# Redesigning a Minibinder for a Tetratricopeptide Repeat Protein

The target, a tetratricopeptide repeat-containing protein from Sinomicrobium oceani (possibly one domain of it): MSEVCLNHIEEYWKSRTVASNTLFNEEKYTEALAGYKEALYRAEVLNNHFETCKSSEIPFIQIYMISCNNMAFTYLEMKQQKKAEAILRRSMYYLLHQLRKKAMKDCKIMLQKELQRASVSYLHHIDKANRDTQLVTLLESMRATEGKTN

The starting design, a minibinder of 86 residues: MSESLKELVDILVERAREDIENGFKVSEYDKIQEQPKNGLIISKALQKDPKSRVKWALEQLRSFAKKYGLDEEIIEEIEDLLKKLE

In silico complex, binder last:
Amino acid sequence: MSEVCLNHIEEYWKSRTVASNTLFNEEKYTEALAGYKEALYRAEVLNNHFETCKSSEIPFIQIYMISCNNMAFTYLEMKQQKKAEAILRRSMYYLLHQLRKKAMKDCKIMLQKELQRASVSYLHHIDKANRDTQLVTLLESMRATEGKTN
Amino acid sequence: MSESLKELVDILVERAREDIENGFKVSEYDKIQEQPKNGLIISKALQKDPKSRVKWALEQLRSFAKKYGLDEEIIEEIEDLLKKLE
């Protein structure tokens, strides 16, 4: 995908996010959530083309994390705790997965900062009775995906 | 499993150590992430100041490391870092 196409996708992501923030602030959470889902889809497209995003200085990591966080906090306002937890786990999985890639070596400090923030959000918002188990389950799913060398 | 847990704890402890050593200076990256126009909604857990955030995170990591039996060396480092935040 061309640099011009990726710049248009980033601009759409910004526009959709800002519009959804307005809806969120108006407490129109269902509409805000729909917009944040569209933004997350664009964040995923940018991440599929991360090498071109790097050369174009498109902040694909931050874009992905903002999109996940906006969805998670919208779910929390809607009292949909389990869906918020799932998105927060998804964002932690993304960061840990990226940290293990050699192609992301130049992003290590940024990824670690995002992981610190994501871990604080996860530990604060996840039901304490279940959070350790869910975190362990996440880490096991990552090991199973990457540990095919058994 | 304990390898993946250790990796997570090591990363977060390393990040906390760096923050403590640099005096909680706000980087250009941190400024970008906290800009309201980017739509990030800051939870109360990410809270008022970086020192309190890092202290809270280290307390959770200490509890987690003890519960899952991680090496005493990492638990001791966490406790040393918490002492520096007193």

All structures and outcomes here come from computation; nothing has been measured in a laboratory.

The target's site lies almost entirely on helices. One region is greasy, with Leu115, Leu135 and Leu139 close to Met92. A second greasy patch includes Phe24, Ile66 and Phe73. Between and around them sit charged residues: Lys113, Arg117 and Arg143 are positive, while Glu10, Glu114 and Asp132 are negative.

The binder meets this surface with three helices and a long loop. In the starting model, Leu8, Ile11 and Leu12 on helix 1 cover Leu115 and its neighbors. Tyr29, Asp30 and Gln33 on helix 2 face Gln62, Lys113, Glu114 and Arg117. The loop from about residue 36 to 47 reaches Phe24 and Phe73, and helix 3 lies along Val120, Leu123 and Asp132.

Each mutant below is compared with the best design so far, which is replaced only when a mutant beats it.

## Ile41→Leu with Arg53→Leu

Problem: In the starting design, loop residue Ile41 touches the target's Phe24 and Phe73, and Arg53 on helix 3 lies against Val120. Both become leucine. What happens to predicted binding?

Solution: It is essentially unchanged, so the starting design stays. Leu41 loses steady contact with the target, while Leu53 still rests on Val120. Elsewhere, Asp30 loses its salt bridge with Lys113, and Gln33 its contacts with Gln62 and Glu114. Why these losses cost so little is not clear from the contacts.

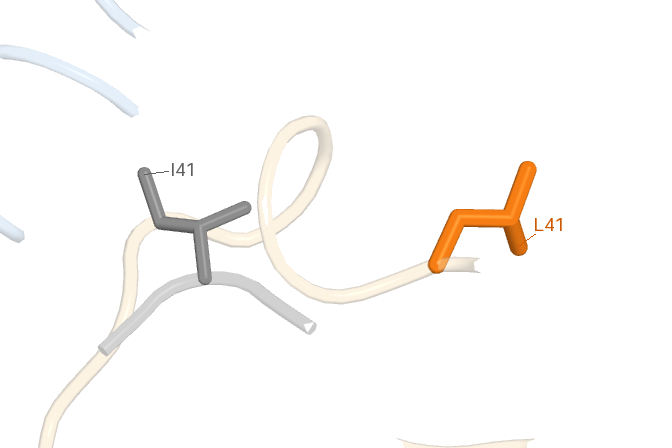
Close-up of Ile41→Leu, old side chain gray and new one orange, with the old binder laid onto the new pose; no target residue, which would be blue, is close enough to be drawn. The close-ups each come from a single predicted structure, whose polar contacts are dashed; the description keeps to bonds found in a majority of the models.

## Lys67→Glu

Problem: Lys67, on helix 3, forms a salt bridge with the target's Asp132. What if its charge is reversed?

Solution: The mutant is predicted to bind about as well as the best design so far, and is not carried forward. Glu67 now sits near Asp132 with the same negative charge, and Gln33 loses its contact with Gln62. Like charges should repel, so a penalty would be natural; perhaps this salt bridge contributes little to the prediction.

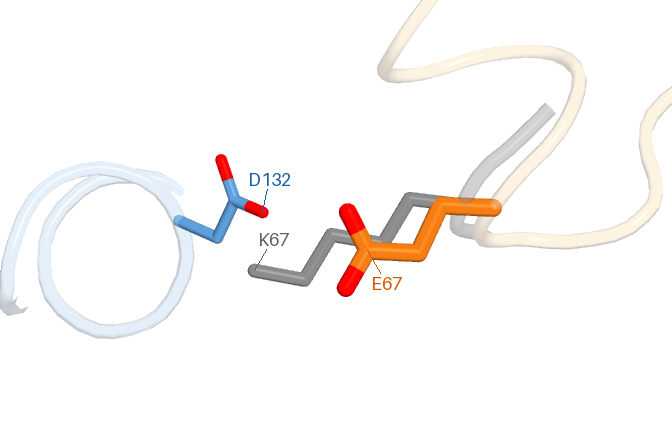
Close-up of Lys67→Glu, with the target's Asp132.

## Ala16→Leu with Ile41→Met

Problem: Ala16 on helix 1 only grazes the target's Gln116, and Ile41 touches Phe24 and Phe73. Can larger or longer greasy side chains, Leu16 and Met41, do more?

Solution: This mutant underperforms the best design so far in silico, which therefore stays. The model does not place it reliably, so its new contacts cannot be read. Leucine's extra bulk at position 16 may fit poorly, but the two changes were made together and the blame cannot be divided.

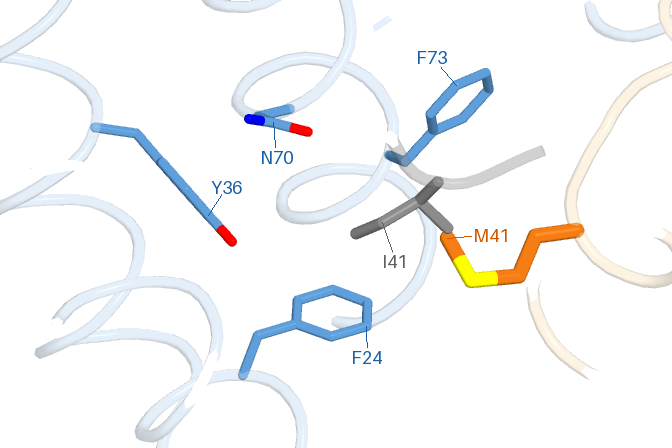
Close-up of Ile41→Met, the variant laid onto the earlier design's pose, with the target's Phe24, Tyr36, Asn70 and Phe73.

## Arg15→Thr with Tyr68→Asn

Problem: Arg15 on helix 1 lies along Gln112, Lys113 and Gln116 of the target. Tyr68 on helix 3 covers Asp132 and Val136. Are the smaller, polar Thr15 and Asn68 adequate substitutes?

Solution: Predicted affinity is lower, and neither change is kept. Again the mutant's pose is too uncertain to show what replaces the old contacts. Both new side chains are smaller, and asparagine lacks tyrosine's aromatic ring, so lost contact area is a plausible cause. Which change matters more is unknown.

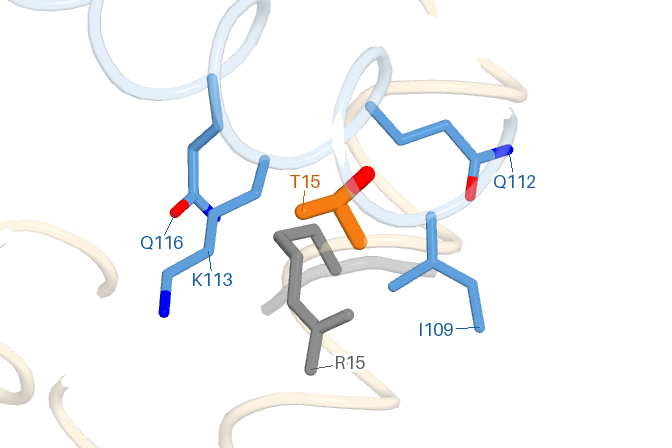
Close-up of Arg15→Thr, with the target's Ile109, Gln112, Lys113 and Gln116.

## Ser4→Ala with Arg15→Gln

Problem: Ser4, at the start of helix 1, touches the target's Leu139. Arg15 is changed again, this time to glutamine, while Ser4 becomes alanine. Does the pair help or hurt?

Solution: Neither, to any clear degree, and the starting design remains the best. Ala4 keeps Leu139 and adds Arg143. Gln15 holds all three of arginine's partners, Gln112, Lys113 and Gln116. Leu8 gains Leu139, while Gln33 loses Gln62. Glutamine is long and polar but uncharged, which suggests that reach matters more here than positive charge.

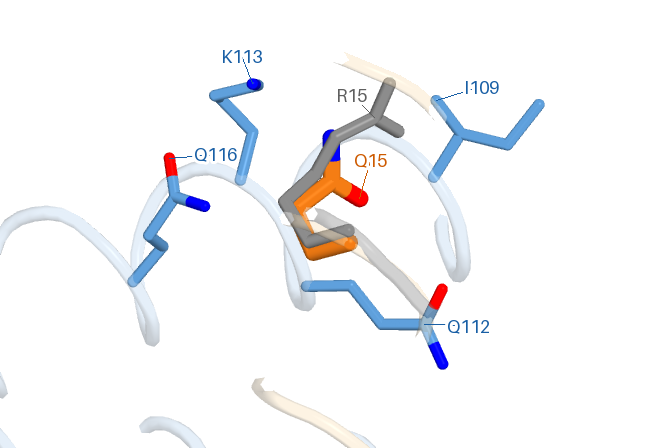
Close-up of Arg15→Gln, with the target's Ile109, Gln112, Lys113 and Gln116.

## Gln47→Phe

Problem: Gln47, near the end of the long loop, has no steady contact with the target. What does a large aromatic side chain do there?

Solution: It is predicted to bind much more tightly, and Phe47 joins the best design so far. The new ring lies against the target's Val120, a greasy partner that suits it better than a polar amide would. The loop also resettles: Leu40 gains Trp13 and a backbone hydrogen bond to Asn70, while Ile41 trades Phe24 and Phe73 for Ile66. Ser4 loses Leu139.

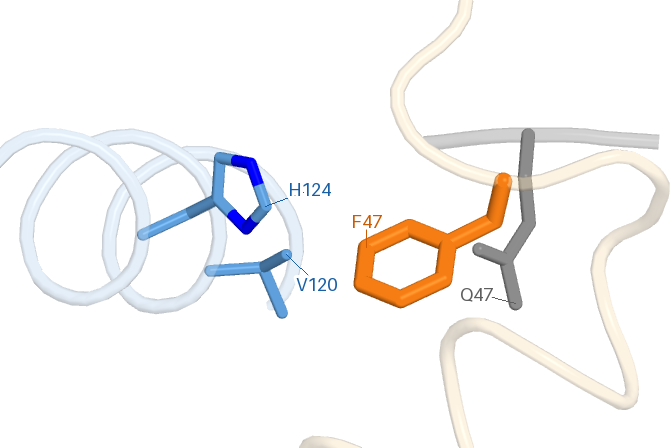
Close-up of Gln47→Phe, with the target's Val120 and His124.

## Ser4→Ala

Problem: With Phe47 in place, Ser4 barely reaches the target's Arg100 and Leu139. What does alanine do here on its own?

Solution: Predicted binding hardly moves, so serine stays. Ala4 makes firmer contact with Leu139 and also meets Arg143, but Trp56 on helix 3 loses Arg131. A methyl group is small, and its gain may simply be too modest to register.

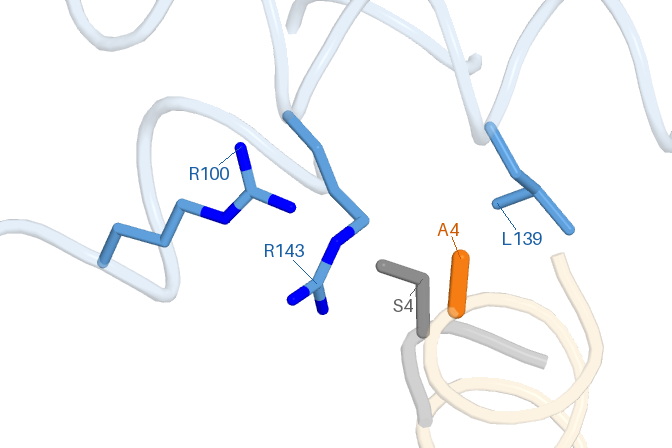
Close-up of Ser4→Ala, with the target's Arg100, Leu139 and Arg143.

## Phe47→Tyr with Phe64→Ala

Problem: Phe47 touches Val120, and Phe64 on helix 3 covers Leu123, Asp132 and Leu135. One ring gains a hydroxyl; the other is cut back to a methyl group. What is the result?

Solution: The pair is expected to hurt badly, and both phenylalanines stay. Tyr47 has no steady contact, and Ala64 only skims Asp132 and Leu135. Ile42 also loses Asn21, and Lys67 its salt bridge with Asp132. New contacts by Ser4, Ile11 and Glu14 do not make up for this. Losing greasy surface is the likely reason, though the two positions' shares cannot be separated.

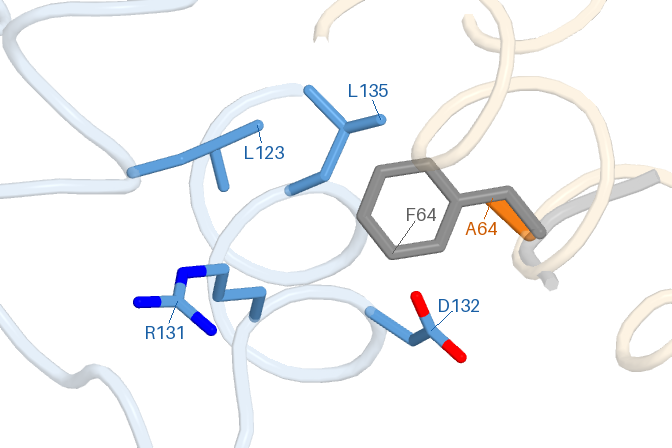
Close-up of Phe64→Ala, with the target's Leu123, Arg131, Asp132 and Leu135.

## Asp30→Tyr with Leu46→Thr

Problem: Asp30 on helix 2 forms a salt bridge with the target's Arg117, and Leu46 in the loop touches His124 and His125. Can Tyr30 and Thr46 take over?

Solution: Predicted affinity is far lower, and neither is adopted. The mutant has no dependable pose, so the new contacts are unknown. Tyrosine does not bring aspartate's negative charge to Arg117, which may account for part of the drop, but Thr46 could be responsible too.

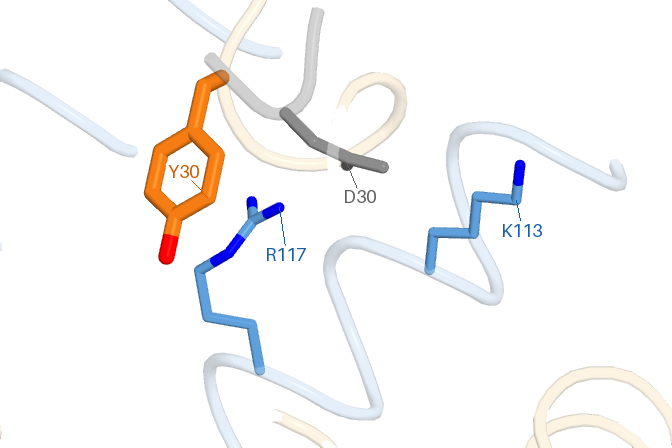
Close-up of Asp30→Tyr, with the target's Lys113 and Arg117.

## Ile11→Tyr with Gln33→His

Problem: Ile11 on helix 1 sits against Gln112 and Leu115. Gln33 on helix 2 hydrogen-bonds to Glu114 and touches Arg117. Both receive ring-bearing side chains, Tyr11 and His33. Do they fit?

Solution: The mutant underperforms by a wide margin in silico, so Ile11 and Gln33 remain. Its placement on the target is also uncertain. Tyrosine is much larger than isoleucine and may crowd the helix 1 contact, but this double change cannot show which residue does the damage.

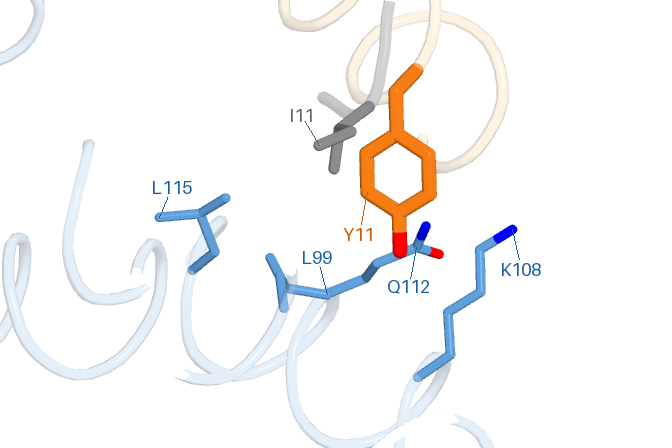
Close-up of Ile11→Tyr, the variant laid onto the earlier design's pose, with the target's Leu99, Lys108, Gln112 and Leu115.

## Ile42→Asp

Problem: Loop residue Ile42 is surrounded by the target's Asn21, Phe24, Tyr36, Asn70 and Phe73, and its backbone hydrogen-bonds to Asn70. What if this greasy residue becomes a charged one?

Solution: The mutant strongly outperforms the best design so far, and Asp42 is carried forward beside Phe47. Yet Asp42 itself has no steady contact with the target. The whole pose shifts: Ser4 gains a hydrogen bond to Arg143, Glu28 a salt bridge with Lys14, and Tyr29 a hydrogen bond to Glu10. Asp19 loses Gln116, and Tyr29 and Gln33 lose their hydrogen bonds to Glu114. The new polar pairs may help, but the contacts do not fully explain so large a gain.

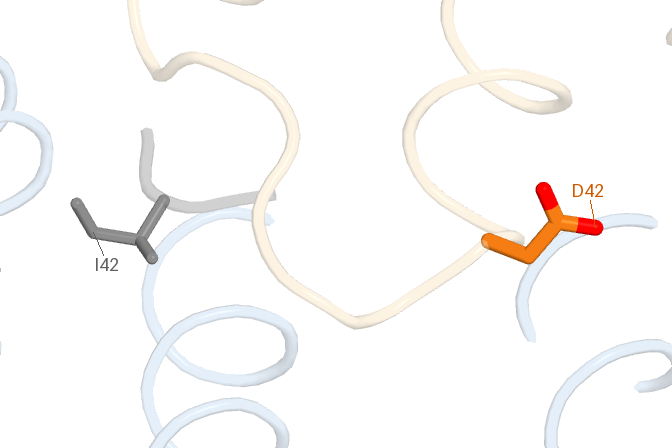
Close-up of Ile42→Asp, the old binder laid onto the new pose; no target residue is close enough to be drawn.

## Leu8→Tyr with Arg15→Gln

Problem: Leu8, near the middle of the helix 1 contact, touches Leu115, Leu135 and Leu139, while Arg15 touches Gln112 and Lys113. What do Tyr8 and Gln15 achieve together?

Solution: They are predicted to bind more tightly, a plain gain, and both enter the best design so far. Tyr8 keeps all three leucines, adds Met92 and hydrogen-bonds to Ser119. Gln15 keeps both of arginine's partners. Lys37 loses Asn25, and Phe47 loses Ser121. Tyrosine pairs an aromatic ring with a polar hydroxyl, so it is the likelier source of the gain, though the pair was not split.

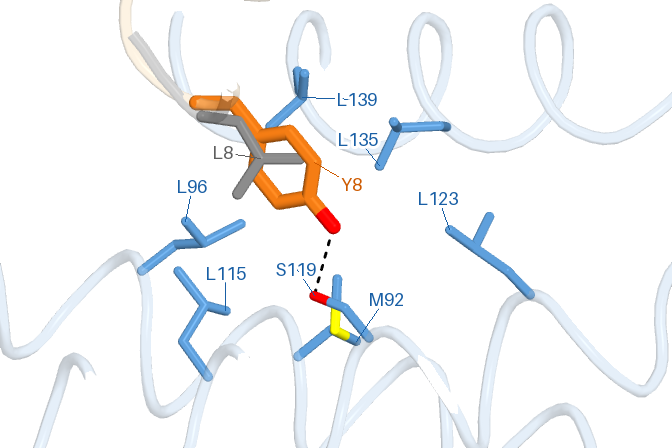
Close-up of Leu8→Tyr, with the target's Met92, Leu96, Leu115, Ser119, Leu123, Leu135 and Leu139.

## Ser4→Ala, on the updated design

Problem: Ser4 now has a hydrogen bond to the target's Arg143. Does alanine matter more than it did before?

Solution: No clear difference is predicted, and serine stays. Ala4 cannot make a side-chain hydrogen bond, but it rests on Leu139 and Arg143 instead. The small greasy contact may offset the lost polar one.

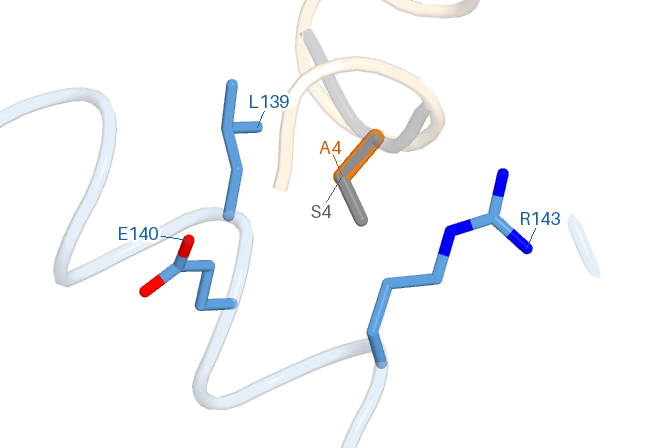
Close-up of Ser4→Ala, with the target's Leu139, Glu140 and Arg143.

## Asn38→Pro

Problem: Asn38, in the long loop, merely brushes the target's Phe24 and Glu77. Is it free to become proline?

Solution: Apparently not: this mutant is predicted to bind far more weakly, and asparagine is kept. Pro38 has no steady contact, but Asn38 had little to lose. On helix 3, Phe64 swaps Leu123 and Arg131 for Val136, while near the start of the chain Leu5 gains Val136 as Met1 loses it. Proline restricts the backbone, so the loop may no longer take the shape it needs.

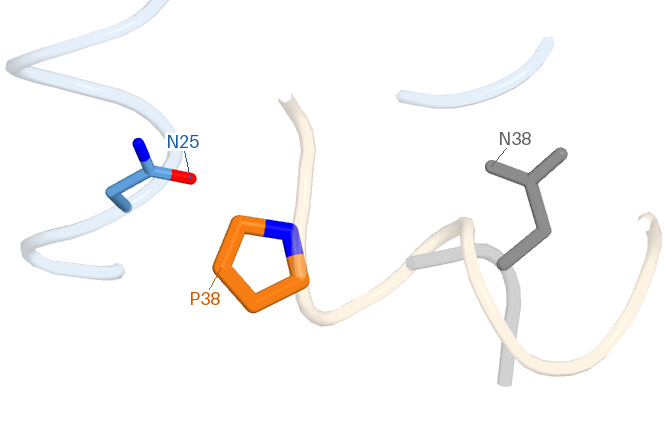
Close-up of Asn38→Pro, the old binder laid onto the new pose, with the target's Asn25.

## Ser4→Ala with Asn38→Pro

Problem: Both changes have now been seen separately on this same design. What happens when they are combined?

Solution: Predicted affinity again falls steeply, and neither is kept. Ala4 meets Leu139 and Arg143 as before, and Pro38 just grazes Asn21 and Asn25. Helix 3 loses several contacts: Arg53 with Arg117, Trp56 with Arg131, and Phe64 with Leu123. Since alanine alone was neutral here and proline alone was very costly, proline is the probable cause.

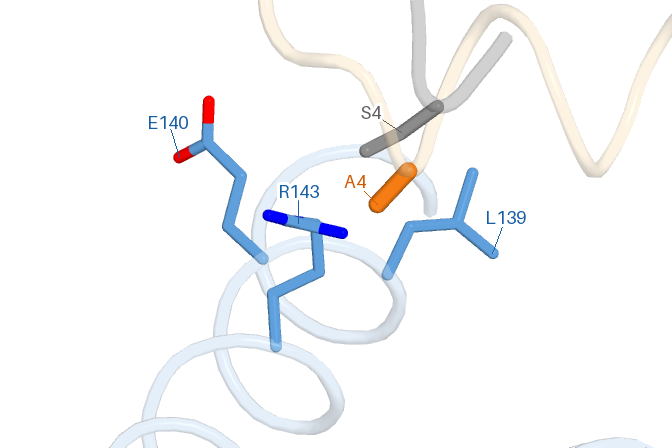
Close-up of Ser4→Ala, with the target's Leu139, Glu140 and Arg143.

## Asp30→Glu

Problem: Asp30 now hydrogen-bonds to Gln62 and forms salt bridges with Lys113 and Arg117. Glutamate keeps the charge on a slightly longer side chain. Is that equivalent?

Solution: Not quite; the change is expected to hurt, and aspartate stays. Glu30 retains both salt bridges but loses Gln62. Trp56 and Phe64 lose Arg131, and Tyr68 its hydrogen bond to Asp132, against small gains by Ser4, Ile41 and Gln60. The added length may disturb a close fit, so charge alone does not seem to be enough.

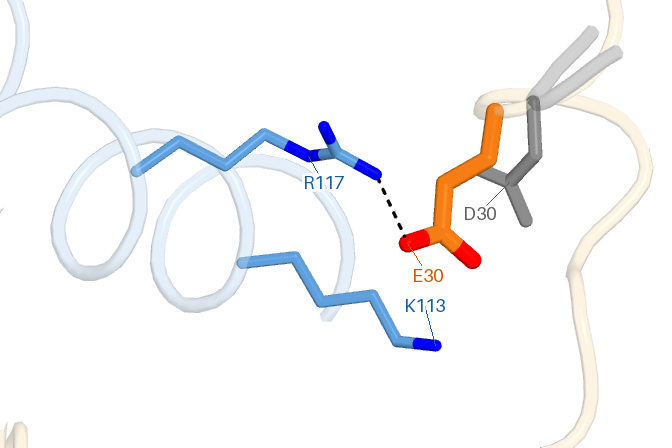
Close-up of Asp30→Glu, the old binder laid onto the new pose, with the target's Lys113 and Arg117.

## Tyr8→Lys

Problem: Tyr8 touches Met92, Leu115, Leu135 and Leu139 and hydrogen-bonds to Ser119. Can a long, positively charged side chain replace it?

Solution: The mutant falls far behind in silico, and tyrosine stays. Lys8 gives up Met92, Leu115, Leu135 and Ser119, turning to Leu139 and Met142, where it hydrogen-bonds to the backbone. The pose shifts, and Met1, Ile11 and Leu12 each lose a contact. A charged group is poorly suited to so greasy a pocket, which probably explains the move.

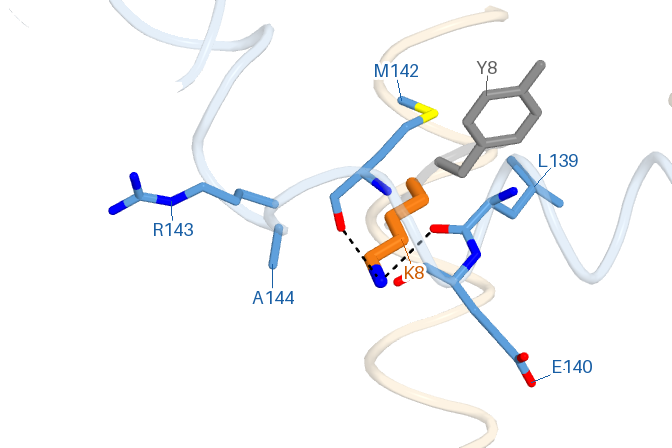
Close-up of Tyr8→Lys, the old binder laid onto the new pose, with the target's Leu139, Glu140, Met142, Arg143 and Ala144.

## Tyr29→Phe

Problem: Tyr29 on helix 2 hydrogen-bonds to Glu10 and touches Trp13, Pro59, Gln62 and Ile63. Phenylalanine differs only by lacking the hydroxyl. Does that matter?

Solution: It does, as predicted affinity is lower and tyrosine is kept. Phe29 holds Pro59 and Gln62 and gains Met110, but loses Glu10, Trp13 and Ile63. Without the hydroxyl, the hydrogen bond to Glu10 is impossible, which may be what lets the ring drift.

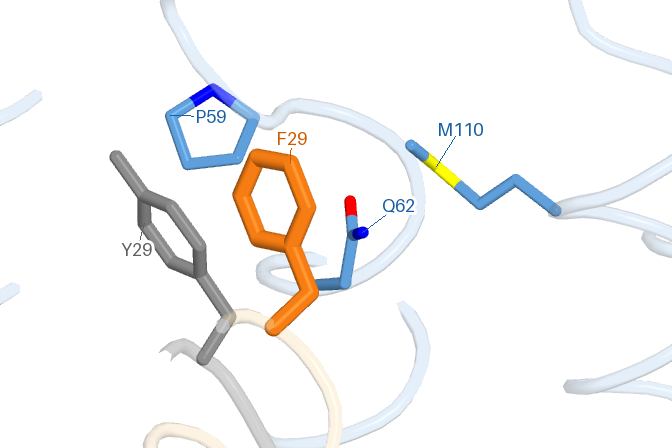
Close-up of Tyr29→Phe, the old binder laid onto the new pose, with the target's Pro59, Gln62 and Met110.

## The final design

The best design overall carries Tyr8, Gln15, Asp42 and Phe47, and is predicted to bind far more tightly than the starting design. Its modelled interface is confident.

The final sequence: MSESLKEYVDILVEQAREDIENGFKVSEYDKIQEQPKNGLIDSKALFKDPKSRVKWALEQLRSFAKKYGLDEEIIEEIEDLLKKLE

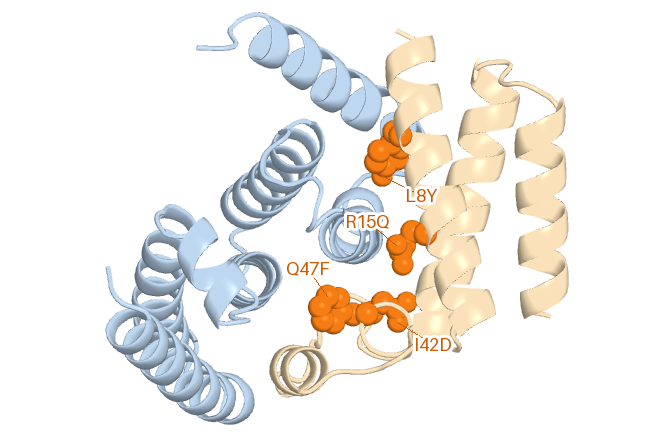
The whole final complex, target pale blue and binder pale orange, with the side chains that differ from the start as orange spheres.

## What this target wants from a binder

The predictions favor a helix 1 that fills the greasy pocket around Leu115, Leu135 and Leu139. Position 8 wants a ring with a hydroxyl, and lysine there is a poor choice. Position 15 accepts a long polar side chain, charged or not. Position 4 tolerates serine or alanine equally.

On helix 2, position 29 favors tyrosine over phenylalanine, and position 30 favors aspartate, which faces Lys113 and Arg117; even glutamate is predicted to be worse.

In the loop, phenylalanine at 47 is strongly favored over glutamine, while tyrosine remains unresolved because it was tried only alongside the loss of Phe64. Aspartate at 42 is favored for reasons the contacts leave partly open. Proline at 38 is best avoided.

Helix 3 supplies broad contact through Trp56, Phe64 and Tyr68. Trp56 was never changed, and the other two were changed only in pairs, so keeping these rings is a cautious reading rather than a proven rule. The charge at position 67 seemed to matter little in the one design where it was reversed.